User: The target is small ribosomal subunit protein bS6 from Verrucomicrobiota: MKRYEGLYILETAGKEENIKEAIDKISDEIKAHKGKVENVQKMDKKPFARGDAERNEGYYVNIIFQAPNDALPGLRSKLALTGLIYRQLYIIEPPPPRVKAKPALETTKA

The starting design is a 78-residue minibinder: SEAERERLLQELKEEFRVIAVDMVDELESGRMSMRTMRRMLRRVLDRLPDMPEAREYFEFFLAALRRNIEAMRRERAQ

Modelled complex:
């Protein structure tokens, strides 16, 4: 089991019903692939960073979940077949920063 | 303030994610190198005050992104 952030650009740009449908589909597919959804963050519509896409903007969603490492190929394929997801990217959840956990007040010298 | 630092860090994380997912096809195809992606994310990082946690996240995010791209290429080659 690994913890991932799934980054999604949805196919729909404007219909709230379709946004909810896409998020529910992603969550269901994660669960179907032995995953557990931890958090869903709607990042709203944003312009594409590329600047030359067929679209000028997309609806971005970030989903934090756990799943076996071997689940991702099937998950990606199944979500691609839905027609609801424009792009999908998966990254491993970053560890907490260590620098803040030990202040530089020379605690090692006292 | 520490609340402002946390907010800046979260904004950085969001911008990195947006840029990465927007460019995922270019990264997978090789039309964009990881070096170019690093440079794009570095410009975002450079807009913040010097924050060690932001630099740590920058390196971690690039490493995680590289792993994902390599894994996707391996899976598609099968």
């Amino acid at each position: 089991m690994k913890r991932y952030e799934g980054l999604y650009i949805l196919e729909t740009a404007g219909k709230e019903e379709n946004i909810k449908e896409a998020i529910d589909k992603i969550s269901d597919e994660i669960k179907a692939h032995k995953g557990k959804v931890e958090n869903v963050q709607k990042m709203d519509k944003k312009p594409f960073a590329r600047g030359d896409a067929e679209r000028n903007e997309g609806y971005y969603v970030n989903i934090i979940f756990q799943a076996p490492n071997d689940a991702l190929p099937g998950l990606r394929s199944k979500l691609a077949l839905t027609g609801l997801i424009y792009r999908q990217l998966y990254i491993i959840e970053p560890p907490p920063p260590r620098v803040k956990a030990k202040p530089a007040l020379e605690t090692t010298k006292a | 303030s520490e609340a402002e630092r946390e907010r800046l860090l979260q904004e950085l994380k969001e911008e990195f994610r947006v840029i990465a997912v927007d460019m995922v096809d270019e990264l997978e195809s090789g039309r964009m190198s990881m070096r170019t992606m690093r440079r794009m994310l570095r410009r975002v990082l450079d807009r913040l005050p010097d924050m060690p946690e932001a630099r740590e996240y920058f390196e971690f995010f690039l490493a995680a992104l590289r792993r994902n791209i390599e894994a996707m290429r391996r899976e598609r080659a099968q």

How does it sit on the target?

Reply: All structures and outcomes here are computed, with no experimental confirmation. Binder helix 1 lies across the target's strands. Its V21 nestles among target L7, I9, Y60 and L89, R17 pairs with target E5, D22 meets the target loop at F48 to R50, and D25 and E26 form salt bridges with target R87. On helix 3, F60, F61 and L65 rest against target P94, I91 and L89 respectively, N68 hydrogen-bonds to the backbone of target Y90, and M72 and E75 reach target R76 and P73.

User: What happens with E56F and F60L in helix 3?

Reply: Predicted binding is much weaker. Binder E56 has no steady contact beforehand, while F60 leans on target P94; afterwards, the binder cannot be placed reliably. Aromatic rings stack well on proline, so losing that ring may matter, but the two substitutions are not separated.

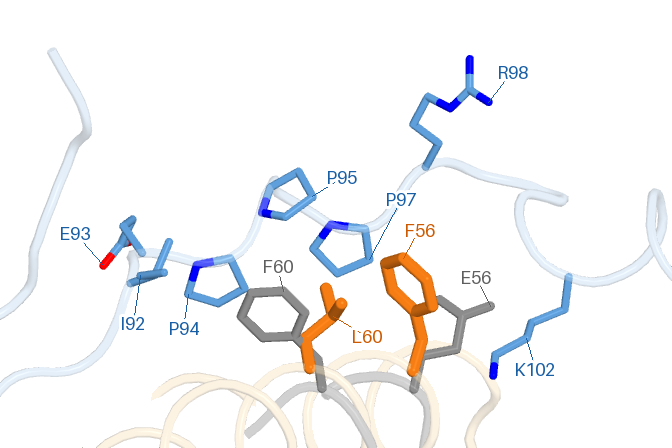
Binder F60L and E56F near target P94, P95 and R98, with old side chains gray, new ones orange and target residues blue. Each close-up shows one of several predicted models, with close polar atoms joined by dashes; the text counts only contacts that most of the models share.

User: And V21K with E56D?

Reply: The calculation strongly disfavors this step and finds no dependable binding position. V21K puts a charge where valine fits against target L7, I9, Y60 and L89, close to the positive R87. Burying lysine there is the likelier problem, although E56D could contribute.

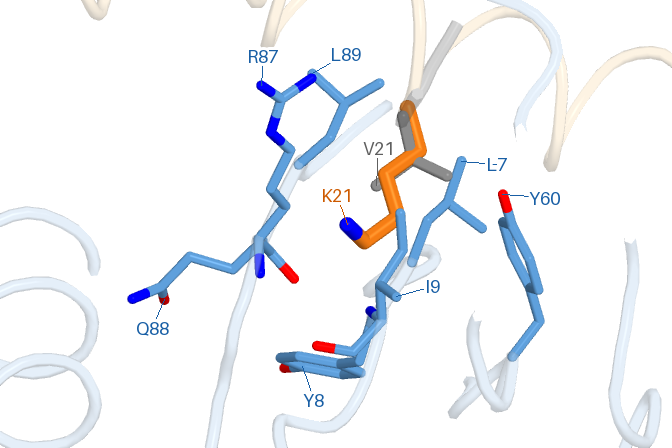
Binder V21K, overlaid on the earlier pose, among target L7, I9, Y60, R87 and L89.

User: What does N68L do on its own?

Reply: It is predicted to be severely damaging. Binder N68 touches target Y90 and hydrogen-bonds to its backbone. Leucine is similar in size, but its side chain cannot make that bond, which may explain why no convincing complex emerges.

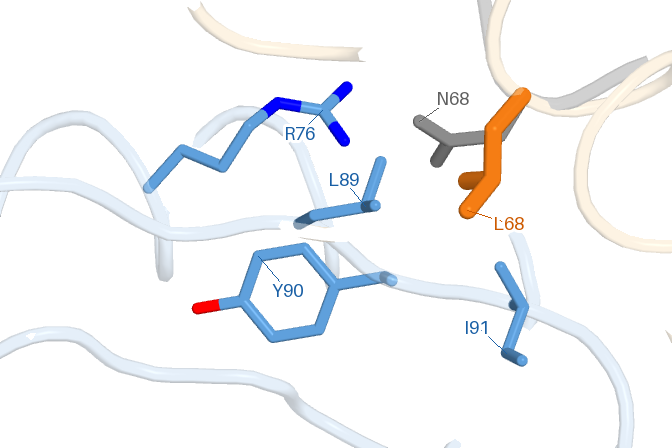
Binder N68L, overlaid on the earlier pose, beside target R76, L89 and Y90.

User: How about R17W in helix 1?

Reply: The modelled interface deteriorates. Tryptophan still lies against target E5 and L7 but gives up arginine's salt bridge to E5. Binder D25 and E26 also lose some contact with target R87. Bulk appears to be a poor replacement for a positive charge here.

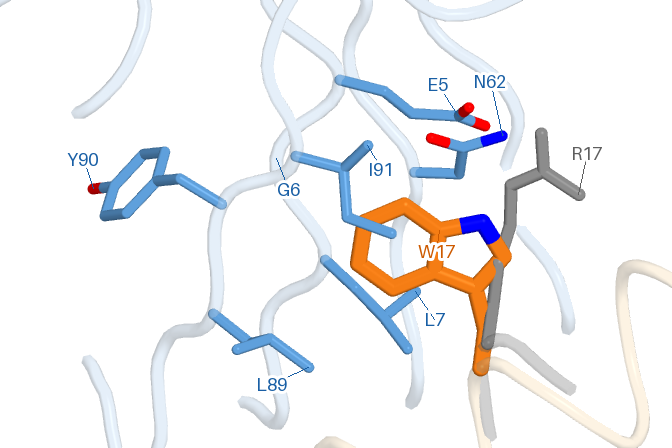
Binder R17W beside target E5, L7 and N62.

User: What about R17K together with V18I?

Reply: Predicted binding is stronger, so this becomes the template, the design on which subsequent steps build. Binder K17 keeps the salt bridge to target E5 and the contact with L7. Binder V18 touches target K46 and Y60, whereas the larger I18 touches M43 and Y60, and binder E14 gains a hydrogen bond to target Q41. Fuller hydrophobic packing with the charge preserved may be the reason, but neither substitution can take sole credit.

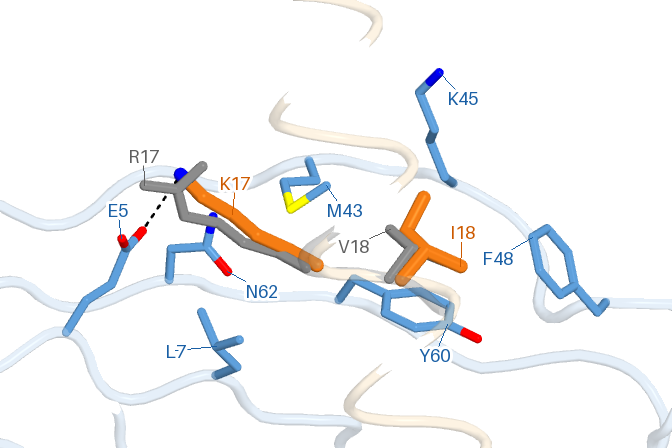
Binder R17K and V18I with target E5, L7, M43 and Y60.

User: How do E15W and D25Q fare?

Reply: They are strongly disfavored, and the binder's placement becomes uncertain. In the template, E15 has no regular partner, while D25 forms a salt bridge with target R87. Neutral glutamine cannot keep that charge pairing, a plausible cost, though the bulky tryptophan may also interfere.

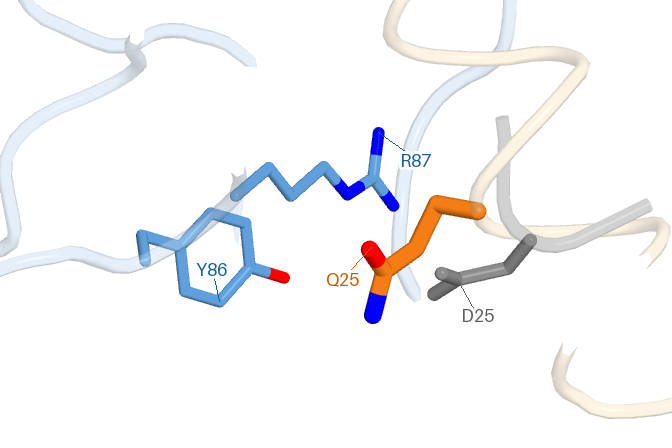
Binder D25Q near target Y86 and R87.

User: What comes of M23G and A63S?

Reply: The modelled interface improves, and both join the template. Binder M23 rests on target R50, whereas G23 only grazes target R87. Position 63 in helix 3 has no consistent target contact as either alanine or serine, and binder E14 loses its bond to target Q41. These contacts do not explain the gain.

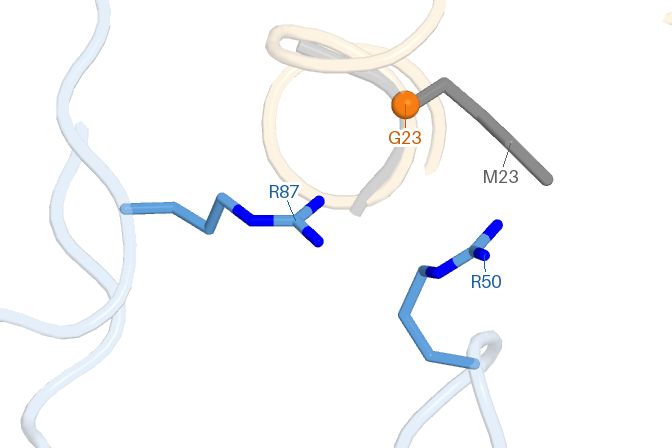
Binder M23G near target R50 and R87.

User: Does E14D change anything?

Reply: It is predicted to be tolerated, with essentially no change, and the template keeps E14. Both acids touch target M43, so this helix 1 contact seems insensitive to shortening by one carbon.

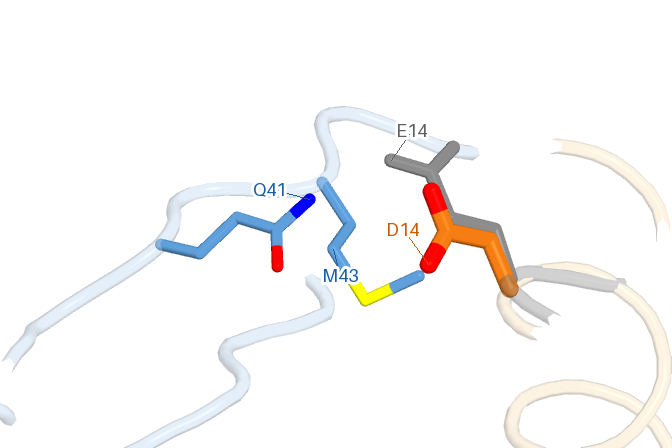
Binder E14D near target Q41 and M43, with the old binder overlaid on the new pose.

User: And K17P?

Reply: Predicted binding is far weaker, with no trustworthy arrangement of the two chains. Proline cannot reproduce lysine's salt bridge to target E5, and has little reach toward target L7. It also lacks the backbone hydrogen that a helix uses, so it may distort helix 1.

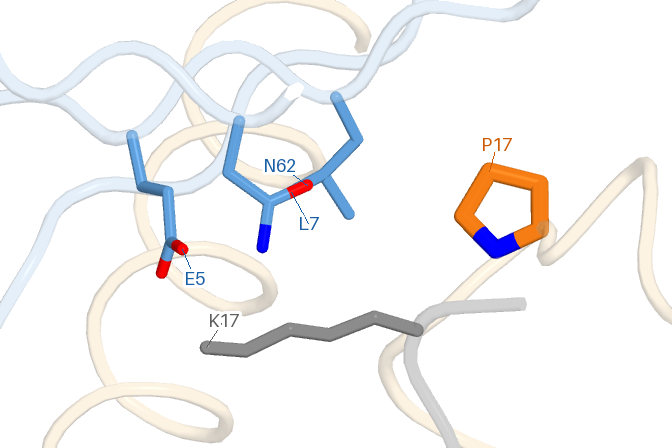
Binder K17P, overlaid on the earlier pose, with target E5, L7 and N62.

User: What does E75M do, toward the tip of helix 3?

Reply: The calculation disfavors it. In the template, E75 touches target P73 and forms a salt bridge with target R76; methionine keeps only the P73 contact. Binder N68 also loses a hydrogen bond to that arginine. Binder E28 picks up a salt bridge to it, apparently without making up the difference.

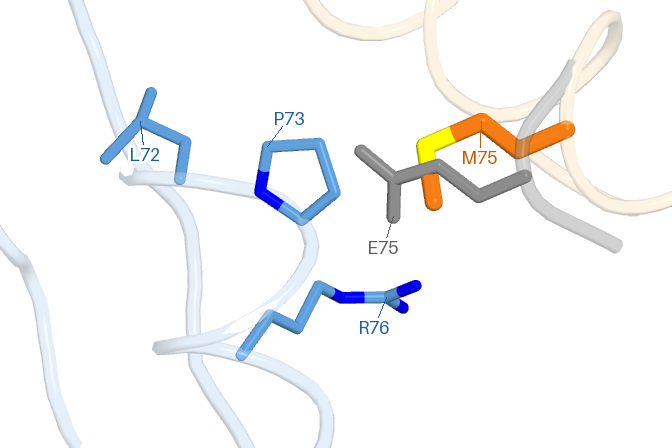
Binder E75M beside target L72, P73 and R76.

User: How does D25E with A64G turn out?

Reply: The modelled interface deteriorates sharply. Binder E25 keeps the charge, yet hardly reaches target R87, and the salt bridges from binder positions 25 and 26 to that arginine both disappear. Binder A64 sits against target I91, while G64 only brushes I91 and I92. Binder N68 also loses contact with target R76 and L89, although E14 gains a salt bridge to target K46. The longer acid may fit poorly, glycine may loosen helix 3, or both.

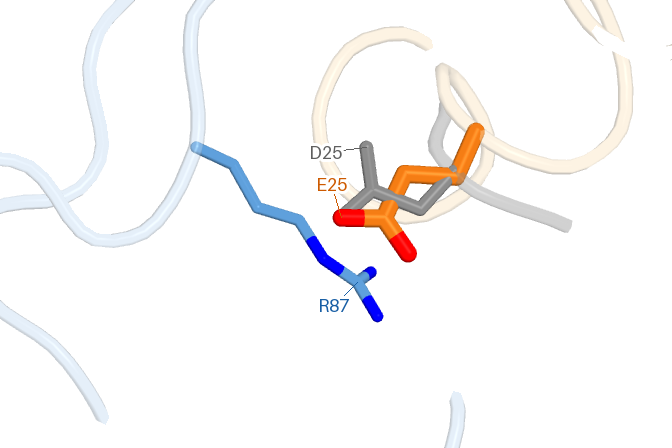
Binder D25E beside target R87.

User: What about M72D and E75F?

Reply: This pair is predicted to be highly damaging. Binder M72 lies along target R76, which the shorter D72 scarcely touches despite its opposite charge. Binder F75 keeps neither glutamate's contact with target P73 nor its salt bridge to R76, and binder N68 loses its bond to the target Y90 backbone. This end of helix 3 seems to lose its hold, though each substitution's share is unclear.

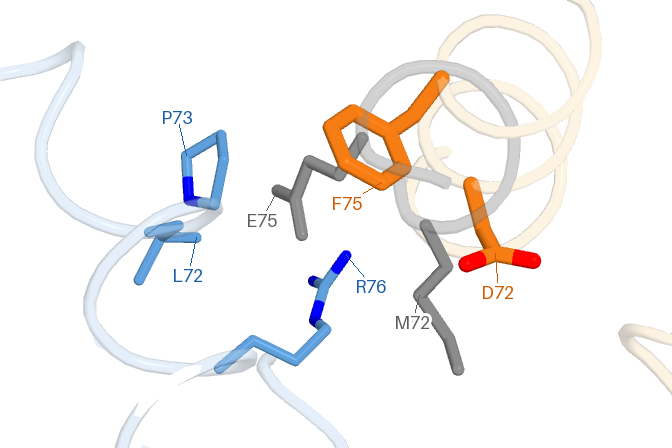
Binder M72D and E75F near target L72, P73 and R76.

User: What is the effect of N68D?

Reply: It is predicted to be advantageous and enters the template. Aspartate keeps asparagine's packing against target L89 and Y90 and the hydrogen bond to the Y90 backbone, while the hydrogen bond to target R76 becomes a salt bridge. Taken with N68L, this suggests that the site suits a compact hydrogen-bond acceptor, preferably a negatively charged one.

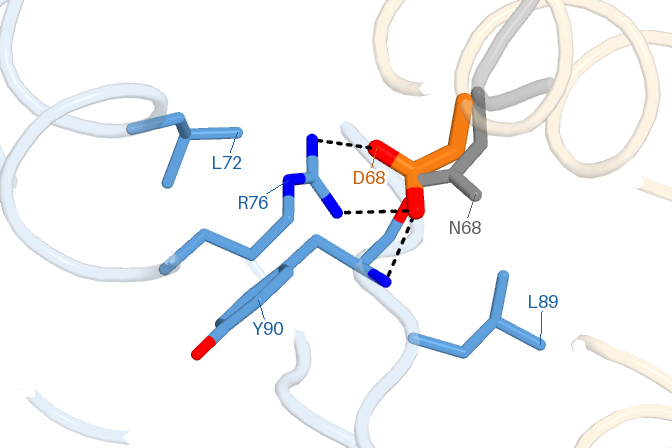
Binder N68D with target R76, L89 and Y90.

User: And Y57R with F60P?

Reply: The calculation heavily disfavors them and settles on no reliable complex. Binder Y57 has no lasting target contact, but F60 spreads over target I91, E93, P94 and P95. Proline removes that broad surface and may kink helix 3. An additional cost from Y57R cannot be excluded.

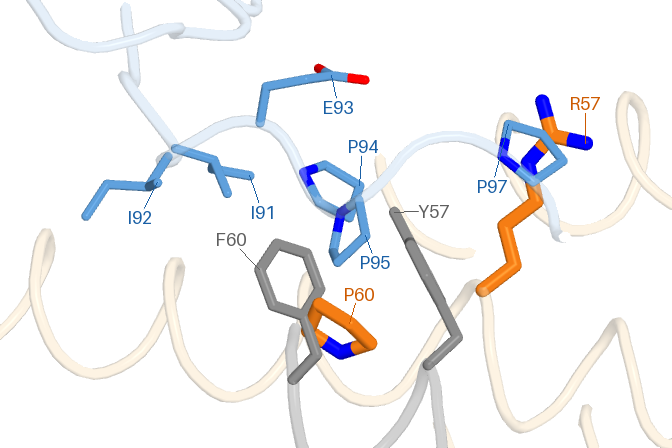
Binder F60P and Y57R near target I91, E93, P94 and P95.

User: What happens with D22G and L65Y?

Reply: Predicted binding is about the same, so the template stays as it is. Binder D22 touches target F48, A49 and Y60, hydrogen-bonding to the latter two; G22 keeps only the bond from its own backbone to target R87. Binder Y65 rests on target L89, as leucine does. Elsewhere, binder V21 and F61 gain contacts with target Q88 and L7 respectively, while E26 stops packing against target R50. Either the aspartate side chain is dispensable or the gains offset its loss.

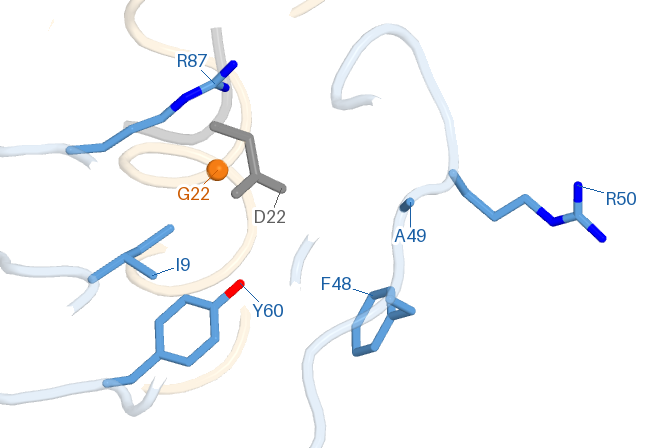
Binder D22G near target F48, A49, R50, Y60 and R87.

User: How about the charge reversal E53R?

Reply: The calculation is essentially indifferent, and it is not carried forward. Neither side chain at this helix 3 position engages the target steadily, which fits the outcome. Binder E14 gains a hydrogen bond to target Q41, and binder E26 loses its packing against target R50.

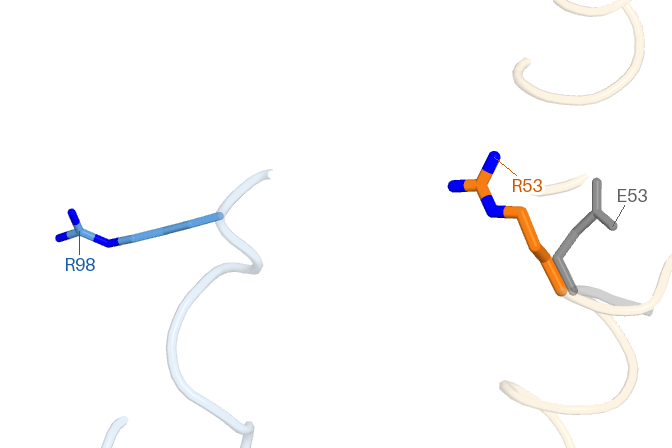
Binder E53R with target R98.

User: What do A20N and A64S do?

Reply: Predicted binding is much weaker, and no clear binding position remains. In the template, A20 just skims target L89 and A64 sits against target I91. Both substitutions bring larger, polar groups toward hydrophobic side chains, so crowding or unsatisfied hydrogen bonding at either site could be responsible.

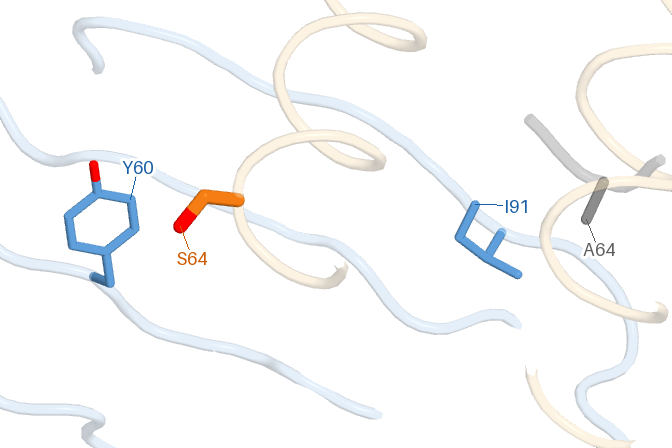
Binder A64S, overlaid on the earlier pose, with target Y60 and I91.

User: Which design comes out best overall?

Reply: The template carrying R17K, V18I, M23G, A63S and N68D has far stronger predicted binding than the start, with a confidently modelled interface. Its sequence is: SEAERERLLQELKEEFKIIAVDGVDELESGRMSMRTMRRMLRRVLDRLPDMPEAREYFEFFLSALRRDIEAMRRERAQ

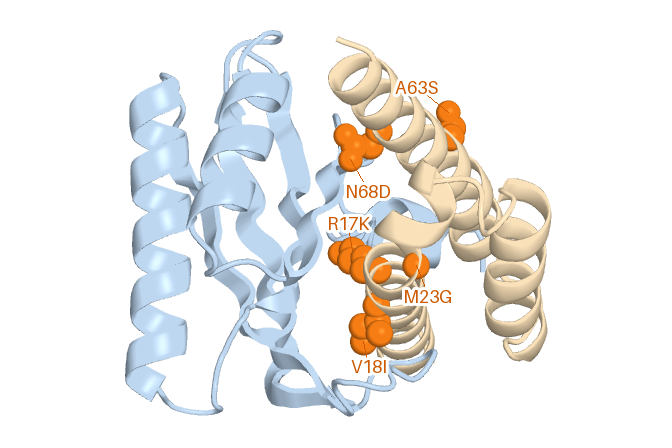
The whole final complex, with the target pale blue, the binder pale orange and side chains that differ from the start as orange spheres.

User: What does this target want from a binder?

Reply: The predictions favor a hydrophobic center bordered by matched charges. On binder helix 1, that means aliphatic I18 and V21 against the target patch of L7, I9, M43, Y60 and L89, a positive residue at 17 for target E5, and D25 and E26 facing target R87. On helix 3, single substitutions support acids at 68 and 75 for target R76, with D68 also bonding to the target Y90 backbone. Paired substitutions suggest, less firmly, an aromatic ring at 60 for target P94 and P95, alanine at 64 for target I91, and methionine at 72 along target R76.

The predictions disfavor proline in the contacting helices, hydrophobic replacements at binder 17, 68 or 75, and variants that put polar or charged groups at 20, 21 or 64. Keeping a charge may not suffice if side-chain length changes, as the step containing D25E suggests. Binder positions 14 and 53 appear more forgiving, at least for the substitutions tried.